Side-chain replacements in an antibody Fv directed at an Arachis DUF7054 protein

The target is a DUF7054 domain-containing protein from Arachis: MGGSVSSPGGSLKKSECGVGPTKMLLKVTVENSLGAIQVLMRPEDTVADLIKAVLSIYAYEKRRPPLKDTPPHSYDLHYSPFTLQSLNPNDKLKNLGSRNFFLCSRPPTF

The starting Fv, numbered sequentially along each chain, is: VH: QVQLQQSGTELKKPGASVKISCKATGYTFTNYAMEWIKQRPGHGLEWIGEILPEEDVTNYNENFKGKATFTANTSSNTVYMQLSSLTSEDSAVYYCARSFVFGAFTYWGQGTLVTVSA VL: DIVMTQSQKFMSTSVGDRVSVTCKASQNIKDSLAWYQEKPGQSPKTLIYSASSRFSGVPDRFTGSASGTDFTLTITNVQSEDLAEYFCQQGFSDPLTFGGGTKLEIK

Modelled complex:
């Protein structure tokens, strides 16, 4: 959230006046890996979209530790490694109030 | 006290195979990957790959696919590396080492010298 | 593949000195850097992981530091038993790779 929108305009549509792209720079730390993944997302993207993007970058970079061959819905996103509640996959990123997150494997259900 | 004990020196002819063992004691064998590293004078250290023993999951450096094969015996807390189709390029000291956090290694075996000559 | 470069192949120092062994990564590896010590006739031992964390039992005269892609192992109050070859290793992405090594001689 770095853009400044300070010019009052009579009839000008401020939201359409070439204010920078509506993308958000997010930092996602993956469990057991050093260094966050930085990714540009749209505010309208969902938590599920973010998980998918992060996993794609992680695999492309061949990051350690190697991820298991599991689908994106086997992962949870949290606000931090200390937060027990995972985020709802359908929530929009613009509504989360953070730009820093933690990705981990969902515990197996038994 | 963690200890990795490797099998002894191997003398082989080109074209043969060799199987090196690494027996682990002092920790829960199935909780950690075992790493294999090649040390050849003039070529430094090369990571060969790793095996996670309980799941028998292997991960090889591309340069060693087809050359090295890892197996594990959880009953004896031992991992094995087989090297096939030996050439003089395979003459080296080979180490096993236990995985550690963040891609590091700890607790190295004593090394196994493999010499390939006609 | 990430190339780890230790530009100094040999270094000579004296007991009591301070010496720094350097290592450069060919790309950003964050802090996923380890240092190993290989004494003559012995297998490698882990000194530093995560760029600056000392492994159990390692004397505090061994210090790891990082600046961007440049990594440094600093040995203060060098002792005669520090005669060894020192290797850096990146743990950031596969394949894991090592620096070429730096042999430290003690006068």
């Amino acid at each position: 959230m770095g853009g400044s929108v300070s010019s009052p305009g009579g009839s000008l549509k401020k939201s359409e006046c070439g204010v920078g792209p509506t993308k958000m720079l997010l930092k996602v730390t993956v469990e057991n890996s050093l260094g966050a993944i930085q990714v540009l997302m749209r505010p309208e993207d969902t938590v599920a979209d973010l998980i998918k993007a992060v996993l794609s970058i992680y695999a492309y970079e061949k990051r350690r530790p190697p991820l298991k061959d599991t689908p994106p819905h086997s992962y949870d996103l949290h606000y931090s490694p200390f937060t027990l509640q995972s985020l709802n996959p359908n929530d929009k990123l613009k509504n989360l109030g953070s730009r820093n997150f933690f990705l981990c494997s969902r515990p197996p259900t038994f | 006290q963690v200890q990795l004990q490797q099998s002894g020196t191997e003398l082989k002819k080109p074209g043969a195979s060799v199987k090196i063992s690494c027996k682990a004691t002092g920790y829960t064998f199935t909780n950690y990957a075992m790493e294999w590293i090649k040390q050849r004078p003039g070529h430094g250290l090369e990571w060969i790959g790793e095996i996670l023993p309980e799941e028998d999951v292997t991960n090889y450096n591309e340069n060693f696919k087809g050359k090295a094969t890892f197996t594990a015996n959880t009953s004896s807390n031992t991992v094995y590396m087989q090297l096939s189709s030996l050439t003089s390029e395979d003459s080296a000291v080979y180490y096993c080492a236990r995985s550690f956090v963040f891609g590091a290694f700890t607790y190295w075996g004593q090394g196994t010298l493999v010499t390939v000559s006609a | 593949d990430i190339v780890m470069t230790q530009s100094q192949k040999f270094m000579s120092t004296s007991v009591g000195d301070r010496v720094s062994v350097t290592c450069k990564a060919s790309q950003n590896i964050k802090d996923s850097l380890a240092w190993y010590q290989e004494k003559p006739g012995q297998s490698p031992k882990t000194l530093i992981y995560s760029a600056s964390s000392r492994f159990s039992g390692v004397p505090d005269r061994f210090t790891g530091s990082a600046s961007g892609t440049d990594f440094t192992l600093t040995i203060t109050n060098v002792q005669s038993e520090d005669l060894a070859e020192y290797f850096c290793q990146q743990g950031f992405s596969d394949p894991l790779t090592f620096g070429g090594g730096t042999k430290l001689e003690i006068k």

All structures and binding outcomes here are predictions from modelled interfaces, not measurements.

1. Putting heavy-chain E50→D/N59→Q and light-chain S93→I/D94→F into the starting design, the first reference, lowers predicted affinity sharply. In the reference, heavy-chain E50 and light-chain D94 form salt bridges with target R64, while light-chain S93 lies against target K62. The mutant has no reliable pose. Shortening one acid and removing the other plausibly leaves the arginine poorly paired, though the four replacements cannot be separated.

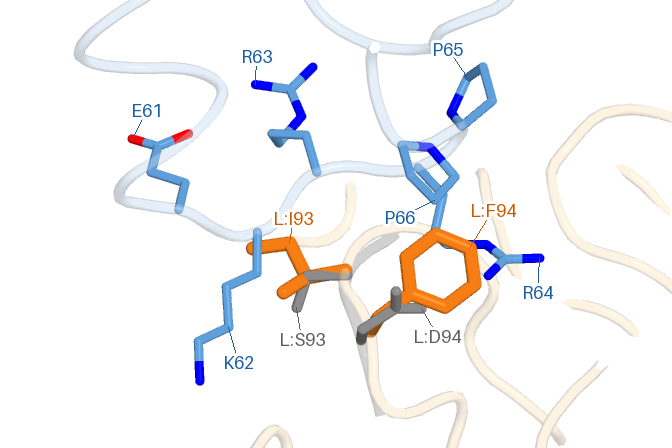
Light-chain D94→F/S93→I laid onto the reference pose near target K62 and R64, with old side chains gray, new ones orange and target residues blue. Here and below, any dashes link polar atoms that lie close in one sampled model; some don't hold up in repeat predictions, and the text doesn't count them.

2. Introducing heavy-chain F102→A and light-chain S50→G/F92→Y/S93→R brings a steep decline in predicted binding. Heavy-chain F102 normally covers target N32 and L34, and light-chain F92 rests on target R63. No dependable complex emerges. One possible cause is that light-chain R93 brings positive charge to the already basic target stretch K62 to R64.

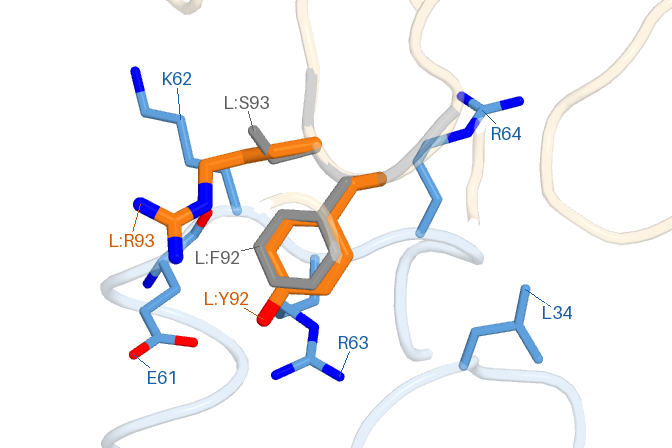
Light-chain F92→Y/S93→R laid onto the reference pose beside target L34, K62 and R63.

3. The light-chain S93→D/D94→E mutant is predicted to bind far less tightly than the reference. Acids might seem suited to a basic loop, yet the model cannot place this mutant with confidence. Light-chain D94 combines a salt bridge to target R64 with a backbone hydrogen bond to target K62, so this part of CDR-L3 may depend on exact geometry as well as charge.

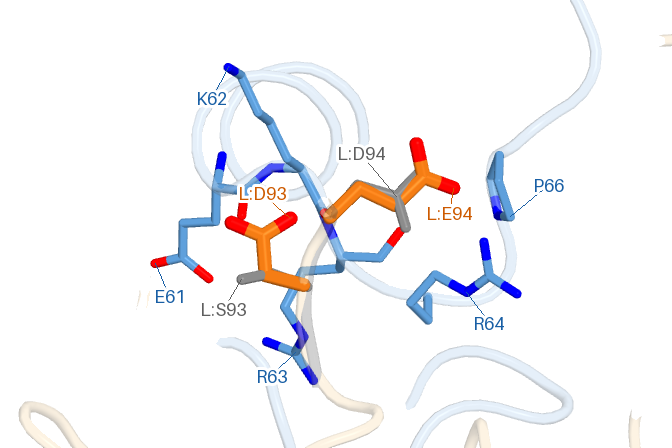
Light-chain D94→E/S93→D laid onto the reference pose along target E61 to R64.

4. With heavy-chain E50→F and light-chain S93→T, the predicted grip on the target tightens. Heavy-chain F50 trades a salt bridge for packing against target R64 and P66, an aromatic ring being a good partner for proline. Light-chain T93 hydrogen-bonds to the backbone of target E61 and K62. The pose shifts, bringing heavy-chain Y32, E55 and V101 against target F110, K68 and N32 respectively, while light-chain F92 loses its backbone bond to target R64. Both replacements enter the reference.

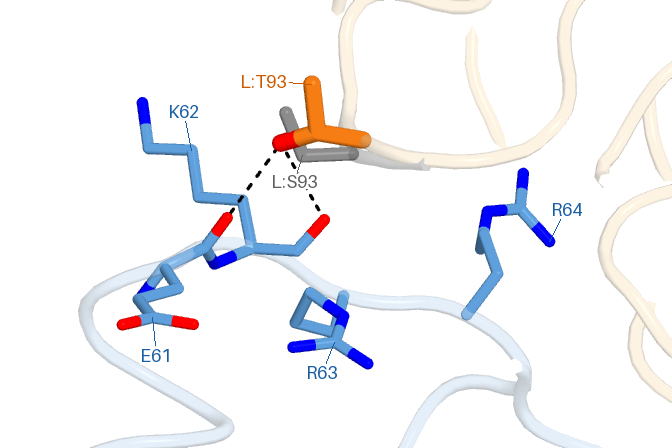
Light-chain S93→T beside target E61, K62, R63 and R64.

5. When heavy-chain Y32→H/L52→H and light-chain K30→G/F92→L go in, predicted affinity falls steeply. All four original residues provide packing: heavy-chain Y32 on target F110, heavy-chain L52 on target P66 and K68, light-chain K30 on target L34 and G35, and light-chain F92 on target R63. The mutant finds no trustworthy pose, perhaps because it gives up nonpolar surface in several places at once.

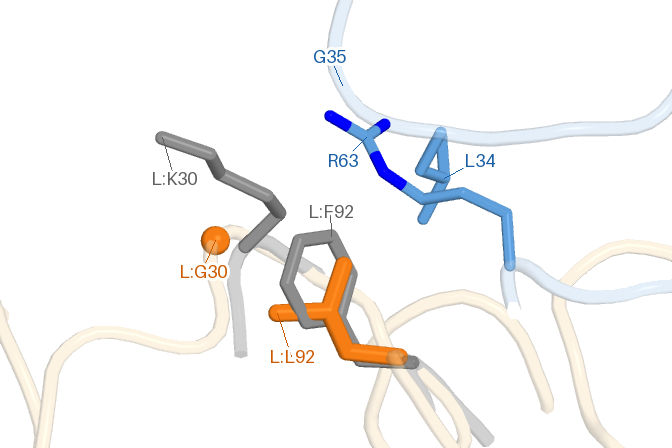
Light-chain F92→L/K30→G with target L34, G35 and R63.

6. Introducing heavy-chain E55→Q and light-chain K30→D gives a decline in predicted binding. Heavy-chain Q55 still lies against target K68 but cannot form the salt bridge. Light-chain D30 reaches target G35 but no longer L34, suggesting that lysine's long aliphatic stem is useful beside the leucine. Heavy-chain Y32 also leaves target F110, and the share of each loss is unresolved.

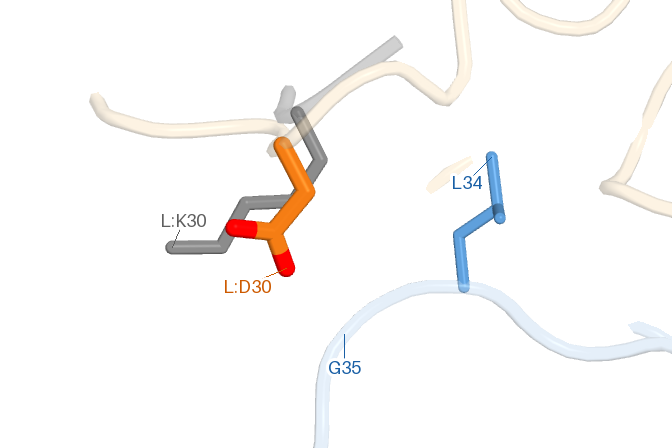
Light-chain K30→D next to target L34 and G35.

7. The mutant carrying heavy-chain F100→Y and light-chain L96→V is predicted to bind more tightly than the reference. Heavy-chain Y100 grazes target P65 rather than F110, and the smaller light-chain V96 still meets target R64. The gain may come from resettling nearby. Heavy-chain E54 forms a salt bridge with target K68 and light-chain F92 regains its backbone bond to target R64, although heavy-chain F50 leaves that arginine. Light-chain T93 exchanges its hydrogen bonds for packing on target K62. This mutant becomes the reference.

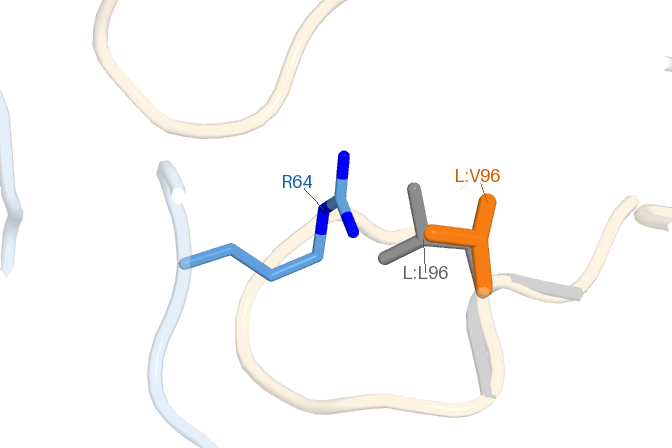
Light-chain L96→V beside target R64.

8. The modelled grip of the heavy-chain L52→W/F102→Y mutant neither tightens nor loosens appreciably. Where leucine only brushes target P66, L67 and K68, tryptophan lies across them and hydrogen-bonds to the L67 backbone. Heavy-chain Y102 keeps phenylalanine's contacts with target N32, S33 and L34. Loss of the salt bridge between heavy-chain E54 and target K68 may offset the added packing, and the reference is unchanged.

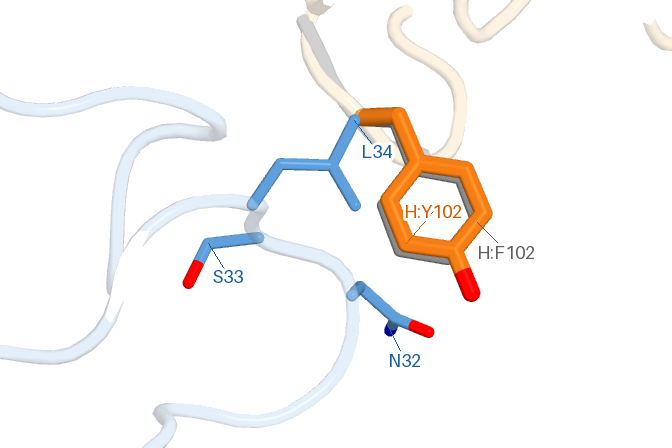
Heavy-chain F102→Y with target N32, S33 and L34.

9. Putting heavy-chain L52→F and light-chain S32→F into the reference greatly reduces predicted affinity, leaving no credible pose. The original residues make only glancing contact, with target P66 to K68 and target L34 respectively. Since heavy-chain position 52 accommodates tryptophan, size alone is an unlikely problem there, and crowding at light-chain position 32 is the more plausible explanation.

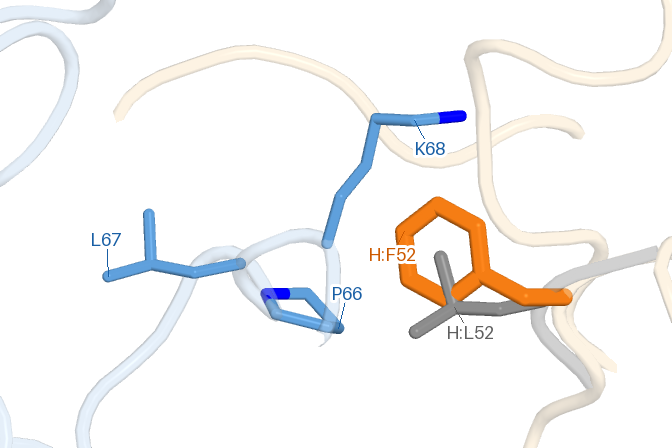
Heavy-chain L52→F laid onto the reference pose by target P66, L67 and K68.

10. Introducing heavy-chain F102→I and light-chain F92→D produces a large drop in predicted binding. Each phenylalanine pairs side-chain packing with a backbone hydrogen bond, the heavy-chain one around target N32 and the light-chain one at target R63 and R64. The mutant cannot be positioned reliably. Aspartate may be a poor substitute for a ring lying along target R63, despite its complementary charge, but the isoleucine could also contribute.

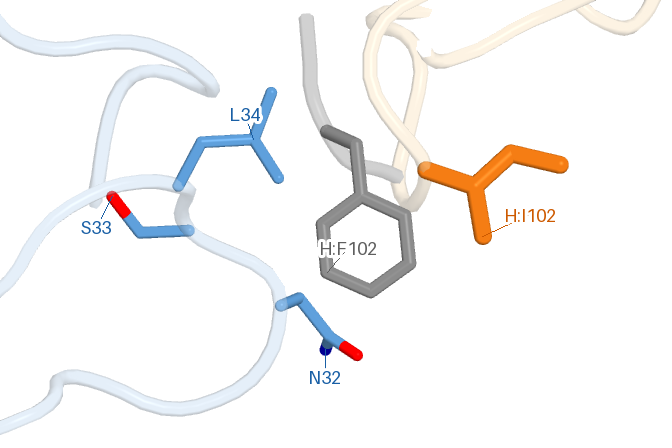
Heavy-chain F102→I with target N32, S33 and L34.

11. The mutant with heavy-chain Y100→M and light-chain S32→I is expected to bind much less tightly than the reference. Light-chain I32 does pack against target L34, but heavy-chain M100 makes no lasting contact, and heavy-chain F102 loses its backbone bond to target N32 and its packing on N32 and S33. A new hydrophobic contact apparently cannot make up for disturbing CDR-H3.

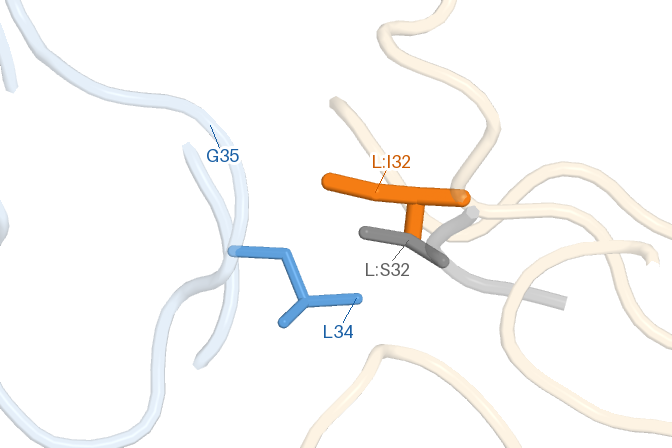
Light-chain S32→I next to target L34 and G35.

12. With light-chain S32→W/T93→Y, the predicted grip loosens drastically. Large rings replace a serine that skims target L34 and a threonine that fits against target K62 and R63. No convincing pose results, consistent with there being little spare room at one or both sites.

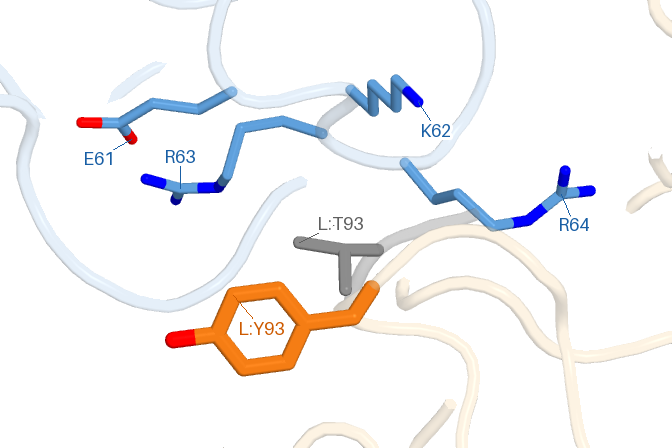
Light-chain T93→Y laid onto the reference pose along target E61 to R64.

13. When heavy-chain F50→E/S99→E/Y100→F and light-chain F55→I are put in, predicted affinity drops a long way. Both new glutamates form salt bridges with target R64, while heavy-chain F100 and light-chain I55 make no steady contact. Gone are the ring on target P66, the bridge from heavy-chain E54 to target K68, and the contacts of heavy-chain V101 and the F102 backbone with target N32. Target R64 already has heavy-chain E35 and light-chain D94 as partners, so further acids may overcrowd it with charge.

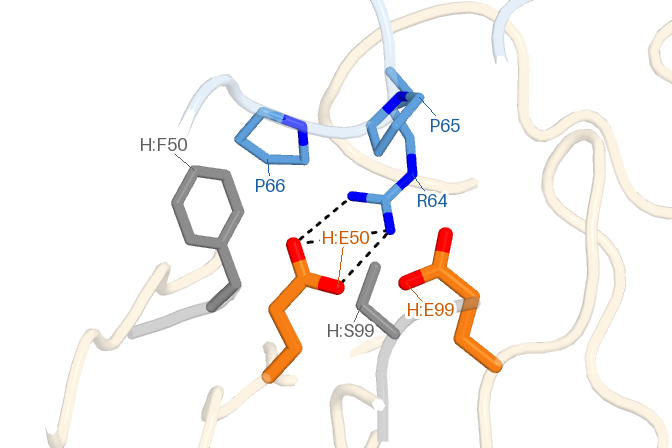
Heavy-chain F50→E/S99→E around target R64, P65 and P66.

14. Introducing heavy-chain T30→P/E55→P/S99→G and light-chain V96→I causes a severe decline in predicted binding. Target K68 loses its hydrogen bond with the heavy-chain T30 backbone and its bridges to heavy-chain E54 and E55, although heavy-chain P55 packs on target K68 and D69. Heavy-chain G99 loses touch with the target. Light-chain I96 stays on target R64, which heavy-chain F50 rejoins, and light-chain T93 reverts from packing to hydrogen bonding. The prolines may distort the loops that hold the target lysine.

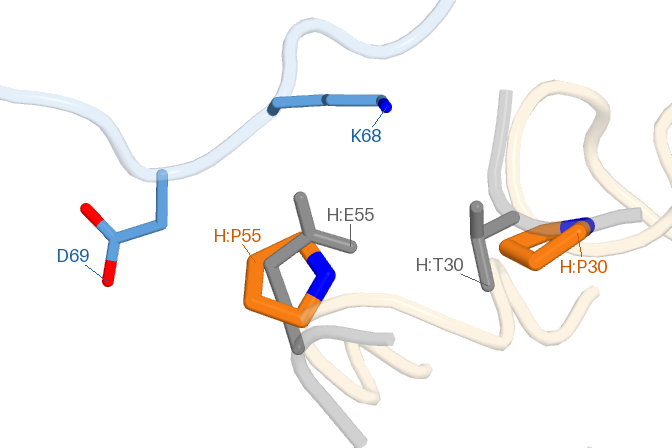
Heavy-chain E55→P/T30→P beside target K68 and D69.

15. The heavy-chain L52→W/F102→Y/T106→N mutant is predicted to bind more tightly than the reference. As in mutant 8, heavy-chain W52 covers target P66 to K68 and bonds to the L67 backbone, heavy-chain Y102 preserves its contacts, and the heavy-chain E54 bridge disappears. The only difference between the two mutants is heavy-chain T106→N, which therefore tips the balance. Neither residue there steadily touches the target, so the contacts do not explain why. All three replacements are carried forward.

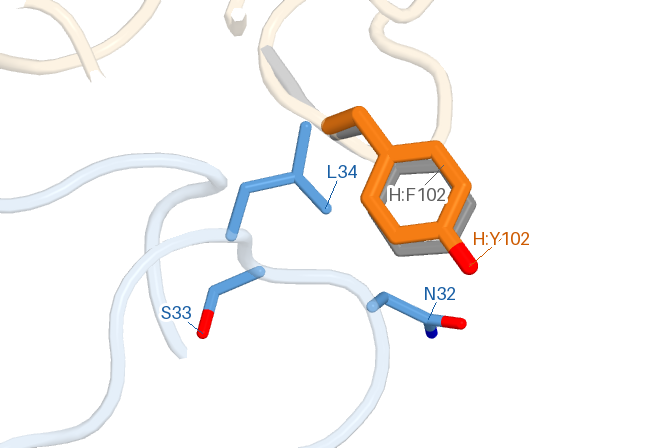
Heavy-chain F102→Y against target N32, S33 and L34.

16. With heavy-chain E55→K/V57→T/Y102→A and light-chain F55→I, the predicted grip tightens. Heavy-chain K55 keeps the packing on target K68 without the salt bridge. Heavy-chain A102 retains the backbone bond to target N32 and the contact with target L34, but gives up packing on N32 and S33. Heavy-chain T57 and light-chain I55 have no persistent contact. Nothing gained at the interface accounts for the result, though it shows that neither this acid nor this ring is indispensable here. All four replacements are kept.

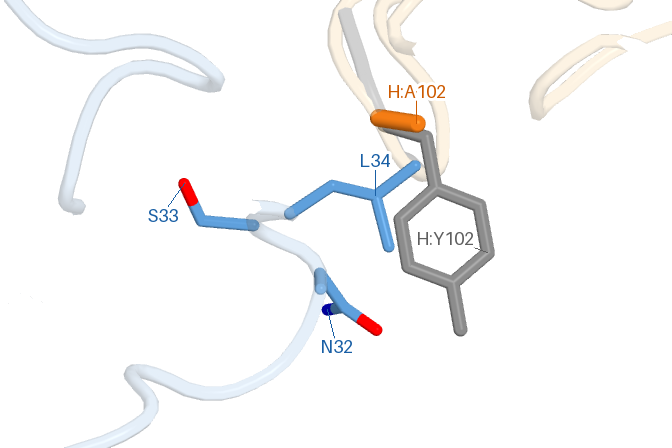
Heavy-chain Y102→A with target N32, S33 and L34.

Mutant 16 is the best design overall, with a confidently modelled interface and far stronger predicted binding than the start: VH: QVQLQQSGTELKKPGASVKISCKATGYTFTNYAMEWIKQRPGHGLEWIGFIWPEKDTTNYNENFKGKATFTANTSSNTVYMQLSSLTSEDSAVYYCARSYVAGAFNYWGQGTLVTVSA VL: DIVMTQSQKFMSTSVGDRVSVTCKASQNIKDSLAWYQEKPGQSPKTLIYSASSRISGVPDRFTGSASGTDFTLTITNVQSEDLAEYFCQQGFTDPVTFGGGTKLEIK

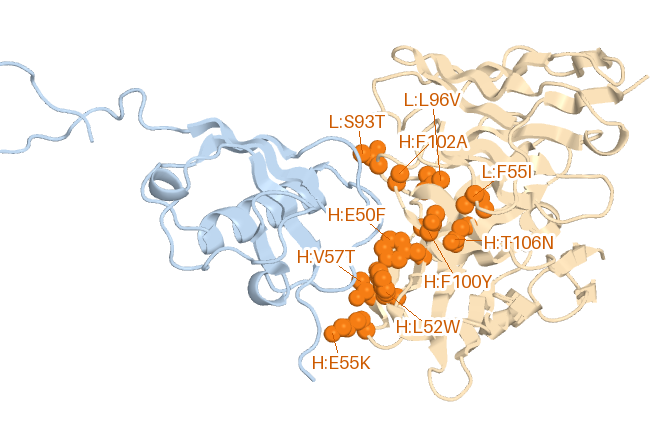
The final complex, with the target pale blue, the binder pale orange and side chains that differ from the start as orange spheres.

The predictions favor a binder that holds the target loop from K62 to K68 together with the patch from N32 to G35, although grouped replacements make most single-position preferences tentative. Target R64 is best served by two acids, heavy-chain E35 and light-chain D94, with the compact light-chain V96 alongside. Target P66 to K68 suits aromatic surface from heavy-chain F50 and W52, supported by heavy-chain A33 and the T30 backbone. Target K62 and R63 favor a small threonine at light-chain 93 and phenylalanine at light-chain 92.

At the second patch, the models favor the long light-chain K30 over target L34 and G35, a small serine at light-chain 32, and heavy-chain V101 against target N32. The backbone bond from heavy-chain 102 appears to matter more than its ring. Away from the main contacts, heavy-chain Y100 and N106 are worth retaining. The predictions disfavor bulk at light-chain 32, large or charged residues at light-chain 93, replacement of light-chain F92 or D94, extra acids around target R64, and prolines in the loops that meet target K68.